A phenylalanine at the end of a helix is the landmark of this site on a bacterial DUF1937 domain-containing protein, with acidic residues just before it and a short loop just after. The binder is an antibody Fv, and numbering runs sequentially along each chain shown. All structures are predicted, and each outcome comes from a computed assessment of the interface rather than a measurement.

Target: MKIYLACPYSHKDYSVCEYRVDIADKIAGILMKAGHVVFSPLSHSHPISKVLKGVSHLDHNFWLAQDLPILVEWADKMIIVCAPGWTESFGIHIEKVNADEFGIPVEHLYWNKIEEMLKENG

Starting design: VH: QVQLQQPGAELVRPGASVKLSCKASGYIDTGTVTNWFKQRPDQGLEWIGRIRENKGAAHYNQKFKDKAILTVDRSSSTAYMQLSSLTSEDSAVYYCTRKEWDGYLLESRDYWGQGTSVTVSS VL: DVVMTQTPLSLPVSLGDQASISCRSSQTLLYKYDDSNLHWYLQKPGQSPKLLIYKASFRSSGVPDRFSGSGSGTDFTLKISRVEAEDLGVYFCSQIRGRTLTFGGGTKLEIK

Co-folded model of the target and the binder:
Amino acid sequence: MKIYLACPYSHKDYSVCEYRVDIADKIAGILMKAGHVVFSPLSHSHPISKVLKGVSHLDHNFWLAQDLPILVEWADKMIIVCAPGWTESFGIHIEKVNADEFGIPVEHLYWNKIEEMLKENG
Amino acid sequence: QVQLQQPGAELVRPGASVKLSCKASGYIDTGTVTNWFKQRPDQGLEWIGRIRENKGAAHYNQKFKDKAILTVDRSSSTAYMQLSSLTSEDSAVYYCTRKEWDGYLLESRDYWGQGTSVTVSS
Amino acid sequence: DVVMTQTPLSLPVSLGDQASISCRSSQTLLYKYDDSNLHWYLQKPGQSPKLLIYKASFRSSGVPDRFSGSGSGTDFTLKISRVEAEDLGVYFCSQIRGRTLTFGGGTKLEIK
Repeated sequence: MKIYLACPYSHKDYSVCEYRVDIADKIAGILMKAGHVVFSPLSHSHPISKVLKGVSHLDHNFWLAQDLPILVEWADKMIIVCAPGWTESFGIHIEKVNADEFGIPVEHLYWNKIEEMLKENG
Repeated sequence: QVQLQQPGAELVRPGASVKLSCKASGYIDTGTVTNWFKQRPDQGLEWIGRIRENKGAAHYNQKFKDKAILTVDRSSSTAYMQLSSLTSEDSAVYYCTRKEWDGYLLESRDYWGQGTSVTVSS
Repeated sequence: DVVMTQTPLSLPVSLGDQASISCRSSQTLLYKYDDSNLHWYLQKPGQSPKLLIYKASFRSSGVPDRFSGSGSGTDFTLKISRVEAEDLGVYFCSQIRGRTLTFGGGTKLEIK
């Protein structure tokens, strides 16, 4: 299954941004080992943002422009990593609106399940 | 510009099936969905279902899951809706629409066919 | 599931009047940001519906600036600042949630 793995990112504290990427990486890896094809926007964009000059890592428009074609054209479903702060994420909002509009199923992976998955595969 | 061509009218007998066509011109396949709507003068607009054209995946309004089958023939740029076990309640105008993601975060283009008037009579 | 309640059912006006049409969704928001998959359409007699406002407040291409959409959460409004003869017809709101699309019942804008 082709999975688009949405995860909250933006925070005033950069260490929280990096923590969120770490969660996304780990969940993506677990899903890959389960036989899925996974695109994780944070896992893709975060390393690039470290070397890209002139673009803020918080520039939602720039980064979402890379992600949305993959969501709309490629994905079989979207999974939202419901890490703390997910309901306040602008990026997830934009992704969810487009997923609904273009008929992409959305699944919520709630925090208690995330913790369980990380414990069992960590 | 996308133009959607639908037959103007279909006259069918109760208990029969009909297959309605919706041919797109000037289209781009990826990131496109086709929606189907039913309109009777006394009941407004009802959403029947949506098909993701590049996946062939359909999602239906529960009310219509046993009434309608959505398919797409990408080689001819034509979407189809088959309606089965027709009754007088199926007499309506049926619209197809195409929604295209246009490369911007929140914007999409929405195109409507002219509608097919289906009359079910003995 | 989601019910879109549209008021009024009929809105008689004089040309040049301001008109206001309301649409209410039966479900509350899950997210902090407004669920902006609410759209407004106009259907003139003998024609297919035409998109006027998408995602609550954005005018579709070619739609005059006398049309404006507003609202968030469960309560949305379409306003026409000066009604013209070409604006007459039936207005529908729609909302998409969980891939399910729902229409309001319609508002007929007509001359007094």

That phenylalanine is target F102, and heavy V33, K99 and W101 surround it. Heavy CDR-H2 reaches the stretch from target V72 to D76, while the light chain lies across target W86, K96 and D100. Each variant is built on the incumbent, the best design so far, and compared with it.

## Variant 1: heavy V33P

Heavy V33P, in CDR-H1, ranks lower than the starting design. Proline rests against target F102 as valine does, but heavy N54 loses its hydrogen bond to the target E73 backbone and heavy R52 leaves target I104. Although new contacts form elsewhere, the rigid ring may unsettle the neighboring CDR-H2.

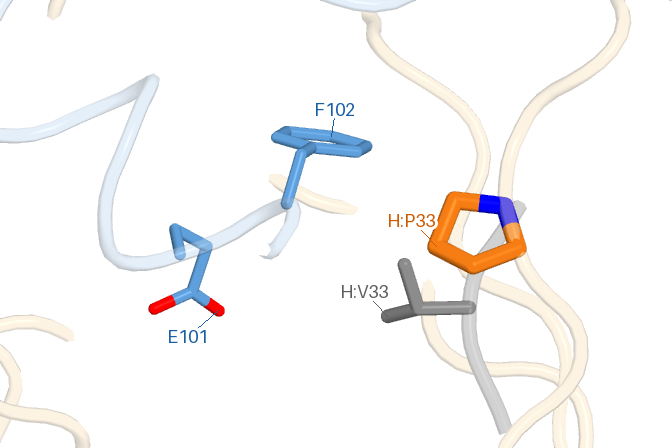
Heavy V33P beside target E101 and F102, with the old side chain in gray, the new one in orange and target residues in blue. In every panel, a dashed line is a polar contact in that particular model; the text goes by what most predictions agree on, which may be fewer bonds.

## Variant 2: heavy T30Y, K55Y, K99R; light D34S

Heavy T30Y, K55Y and K99R with light D34S score far below the incumbent. The antibody adopts a different pose, without the salt bridges from heavy K55 to target D76 and from heavy K99 to target E101. New contacts from heavy Y30 to target N61 and light S34 to the target V106 backbone apparently cannot compensate.

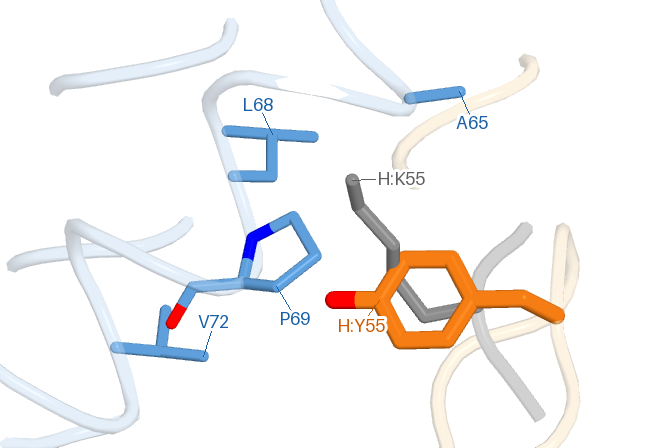
Heavy K55Y near target A65, L68, P69 and V72, with the old binder laid onto the new pose.

## Variant 3: heavy R52Q; light L30A, Y31D, R97Y

Together, heavy R52Q and light L30A, Y31D and R97Y are predicted to diminish binding sharply. Heavy R52 hydrogen-bonds to the backbone of target V72 and A75, whereas the shorter glutamine bonds at F102 and G103. Light positions 30 and 31 both give up target W86. Either loss could matter.

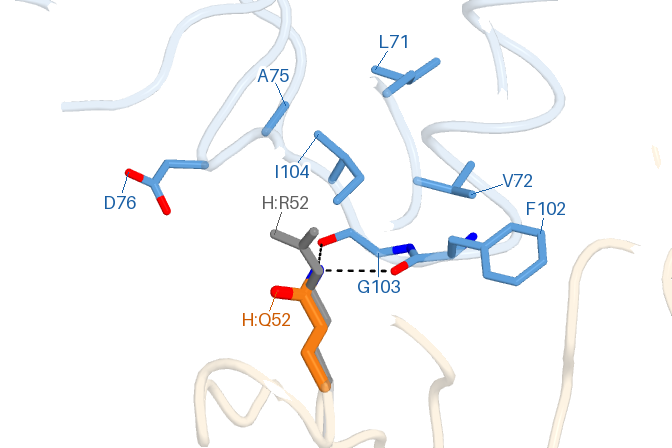
Heavy R52Q among target V72, A75, F102 and G103.

## Variant 4: heavy K99S, W101F; light Y31F, N37Y

The combination of heavy K99S and W101F with light Y31F and N37Y is predicted to be deleterious. Heavy F101 still covers the hydrophobic patch of target L68, P69 and F102, and light Y37 finds a hydrogen bond to target D100. The likelier costs are heavy S99, which cannot form a salt bridge with target E101, and light F31, which leaves target W86, K96 and H108.

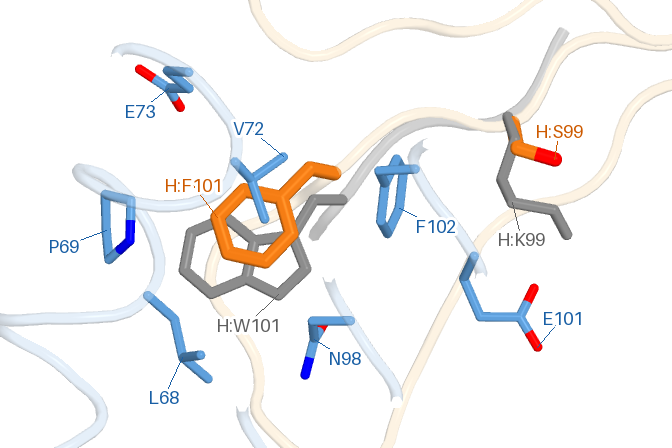
Heavy W101F and K99S facing target L68, P69, V72, E101 and F102.

## Variant 5: heavy K55M

Heavy K55M, in CDR-H2, is predicted to be severely damaging. The lysine pairs with target D76 and hydrogen-bonds to the target W74 backbone, despite the like charge of target K2 nearby. Methionine has similar reach but lacks the charged amine that both interactions need. No reliable pose emerges, which suggests that this amine helps anchor the antibody.

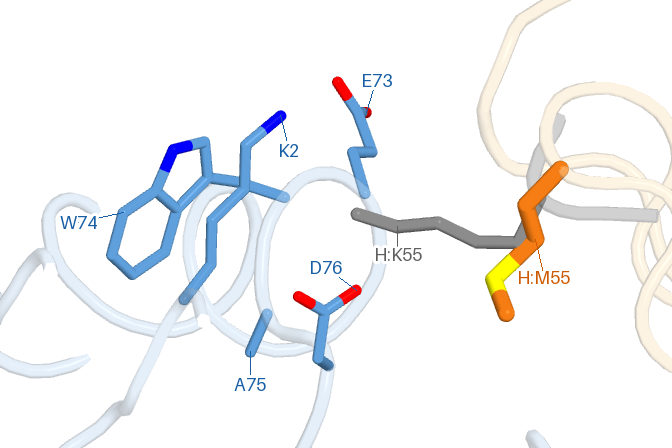
Heavy K55M near target K2, W74 and D76, with the variant laid onto the earlier design's pose.

## Variant 6: heavy K99T; light Y31L, R97H, R99K

With heavy K99T and light Y31L, R97H and R99K, the design ranks lower. Heavy T99 stays against target E101 and F102 but has no charge for the salt bridge. Light L31 keeps target W86 while losing K96 and H108, and light K99 does not hold the target G103 to P105 loop as arginine does. Even a swap that preserves charge can cost contacts, though its share here is unknown.

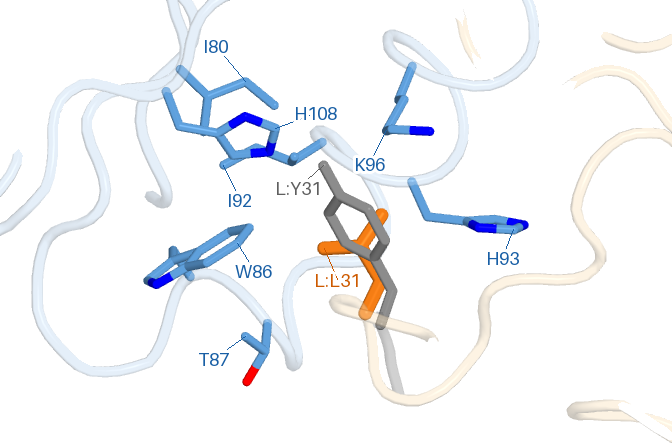
Light Y31L beside target W86, T87, K96 and H108.

## Variant 7: heavy K99F; light Y31I, I96E, R97A

Heavy K99F plus light Y31I, I96E and R97A scores far below the incumbent. The predicted pose is too uncertain to supply new contacts. Plausibly, removing the charge of heavy K99 while placing a glutamate at light 96, which faces target D100 and E101, trades attraction for repulsion.

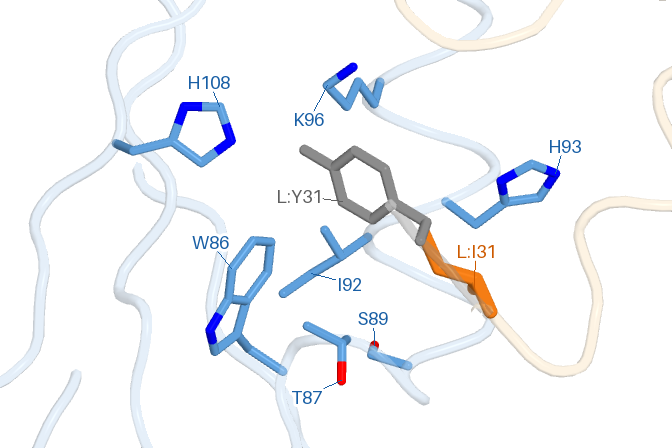
Light Y31I with target W86, T87, K96 and H108.

## Variant 8: heavy L106H

Heavy L106H, in CDR-H3, is predicted to be neutral. Leucine lies against target I94, which histidine only grazes, so this hydrophobic contact seems to contribute little. The starting design remains the incumbent.

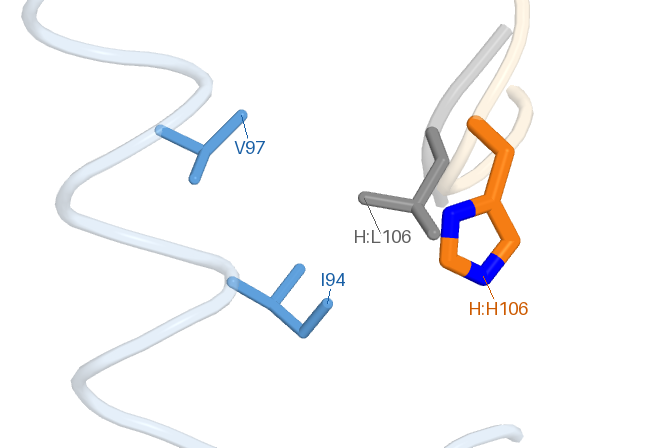
Heavy L106H near target I94 and V97.

## Variant 9: light G98D

Light G98D, in CDR-L3, is predicted to boost binding. Glycine hardly meets the target, but aspartate forms a salt bridge with target K96, and the backbones of light D98 and R99 hydrogen-bond to target D100. Light K55 also gains a salt bridge with target E101. These gains appear to outweigh having a negative charge close to target D100, and this variant becomes the incumbent.

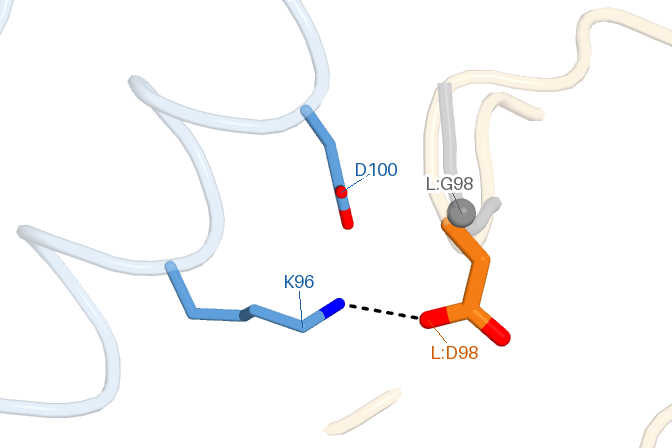
Light G98D beside target K96 and D100.

## Variant 10: heavy N54P

Heavy N54P ranks far lower than the new incumbent. The asparagine hydrogen-bonds to the backbone of target E73, which proline merely brushes. Proline has no hydrogen to donate and may also distort the CDR-H2 turn that carries heavy K55.

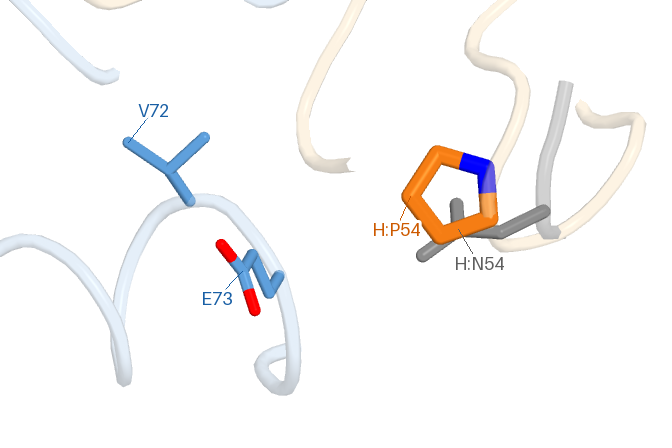
Heavy N54P next to target V72 and E73.

## Variant 11: heavy W101L

Heavy W101L, in CDR-H3, is predicted to be tolerated, scoring about level with the incumbent. Leucine covers the same target L68, P69, V72 and F102 as tryptophan, so this patch seems to need hydrophobic bulk rather than an aromatic ring. With no gain, the tryptophan stays.

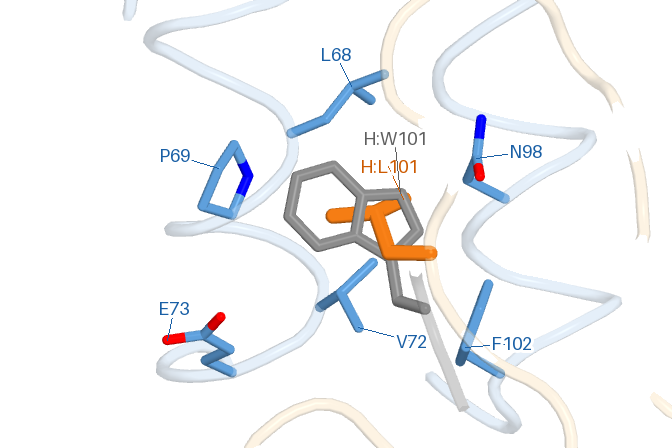
Heavy W101L against target L68, P69, V72 and F102.

## Variant 12: heavy G31E, K55H, K99R, L105D

Heavy G31E, K55H, K99R and L105D are together predicted to be strongly deleterious. The pose changes, and heavy H55 sits at target A65 and P69 instead of D76. Heavy R99 keeps a salt bridge with target E101, but heavy D105 abandons the leucine's contacts with target N61, L64 and N98. Losing heavy K55 is a likely contributor, given variant 5.

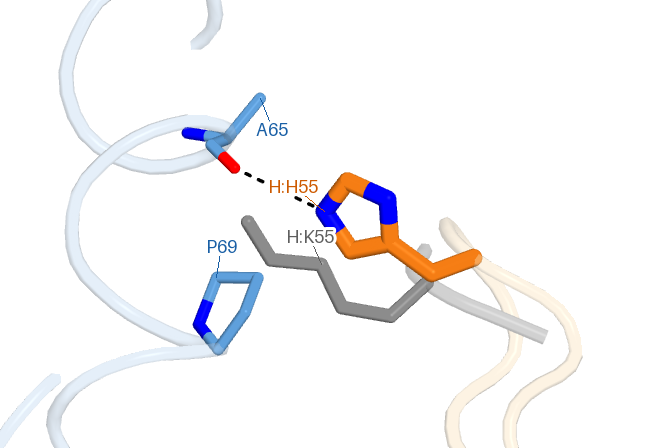
Heavy K55H near target A65 and P69, with the old binder laid onto the new pose.

## Variant 13: heavy D29Y, S108D; light N37D, D98K

Heavy D29Y and S108D with light N37D and D98K score below the incumbent. Heavy Y29 gains a hydrogen bond to target E73, but heavy D108 brings negative charge close to target E101, and light D37 lets go of target V97. Reversing the charge at light 98 breaks its salt bridge to target K96, which pairs with light D34 instead. Mismatched charges may explain part of the drop.

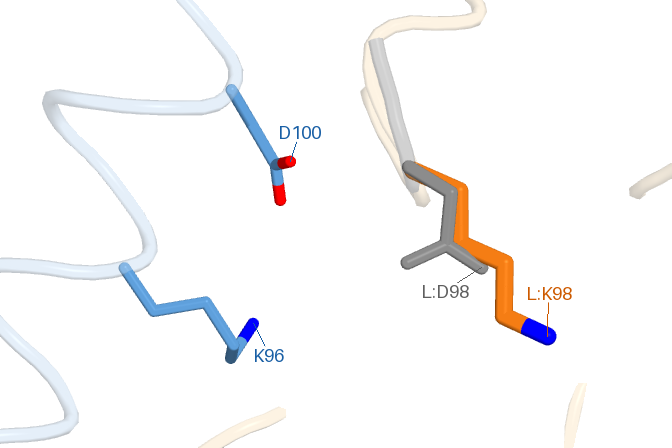
Light D98K near target K96 and D100.

## Variant 14: heavy W101M; light L30V, I96K, D98L

Heavy W101M with light L30V, I96K and D98L ranks much lower. Methionine keeps most of the hydrophobic patch, so the light chain is the likelier cause. Light V30 leaves target W86, light K96 touches target E101 without forming a salt bridge, and light L98 loses the aspartate's links to target K96 and D100.

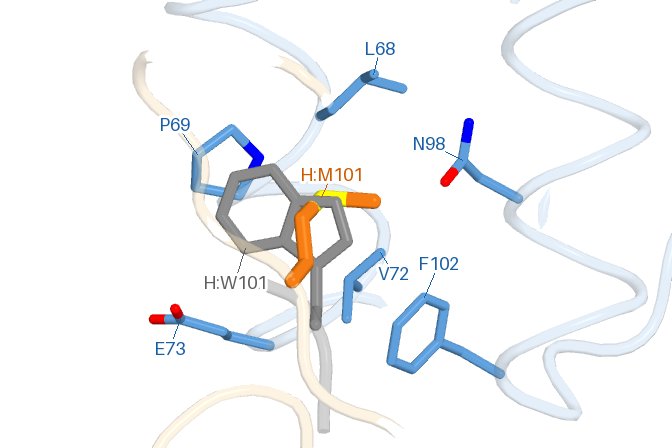
Heavy W101M against target L68, V72 and F102.

## Variant 15: heavy E100Y, L106E, S108R; light Y33N

Heavy E100Y, L106E and S108R with light Y33N are predicted to be advantageous, and all are carried forward. Where serine scarcely reaches the target, heavy R108 forms a salt bridge with target E101, hydrogen-bonds to N98 and lies against F102. Heavy Y104 also gains target L64 and A65. Meanwhile, heavy Y100 stays peripheral, heavy E106 leaves target I94, and light N33 gives up target F90 and H93. The arginine is the most plausible source of the gain, but no variant isolates it.

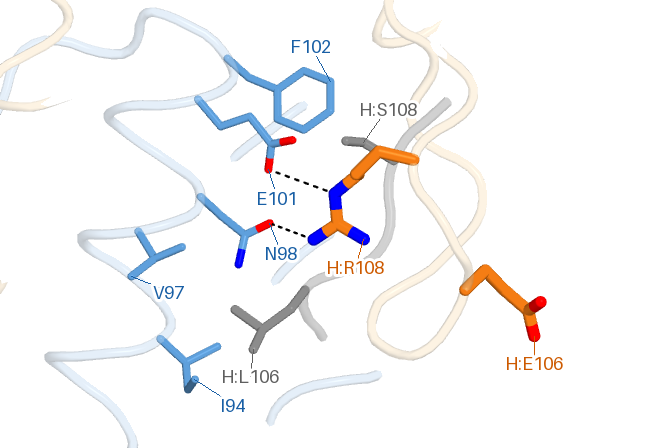
Heavy S108R and L106E with target I94, N98, E101 and F102.

## What the target asks of a binder

The best design overall is variant 15, which includes light G98D. It ranks far higher than the start, and its interface is predicted with confidence.

Final design: VH: QVQLQQPGAELVRPGASVKLSCKASGYIDTGTVTNWFKQRPDQGLEWIGRIRENKGAAHYNQKFKDKAILTVDRSSSTAYMQLSSLTSEDSAVYYCTRKYWDGYLEERRDYWGQGTSVTVSS VL: DVVMTQTPLSLPVSLGDQASISCRSSQTLLYKNDDSNLHWYLQKPGQSPKLLIYKASFRSSGVPDRFSGSGSGTDFTLKISRVEAEDLGVYFCSQIRDRTLTFGGGTKLEIK

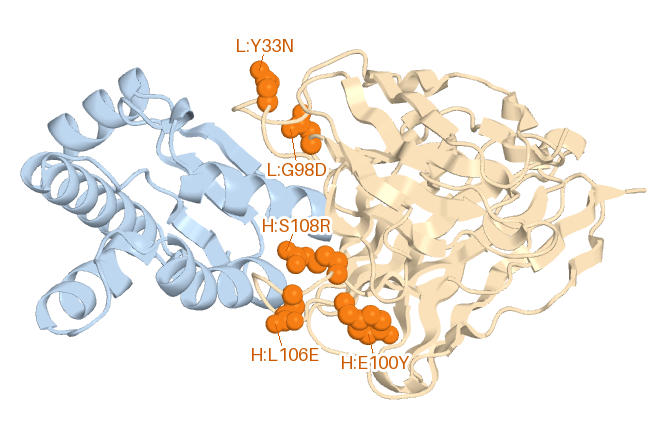
The whole final complex, with the target in pale blue, the binder in pale orange and side chains that differ from the start as orange spheres.

The predictions favor hydrogen-bond donors in heavy CDR-H2, facing the target backbone from V72 to A75. Single substitutions point to heavy N54 and to heavy K55, which also pairs with target D76. The evidence for heavy R52 comes only from a combined variant.

They also favor matched charges along the helix ending in target F102: an aspartate at light 98 for target K96 and, less certainly, heavy K99 and R108 for target E101. Target L68, P69, V72 and F102 suit a large hydrophobic side chain at heavy 101, with tryptophan and leucine about equal. Light Y31 on target W86 and light R99 on the G103 to P105 loop look worth keeping, though neither is changed alone. The leucine at heavy 106 appears dispensable.

The predictions disfavor proline at heavy 33 or 54 and loss of the charge at heavy 55. Combined variants also caution against acidic side chains at heavy 108 or light 96, next to target E101.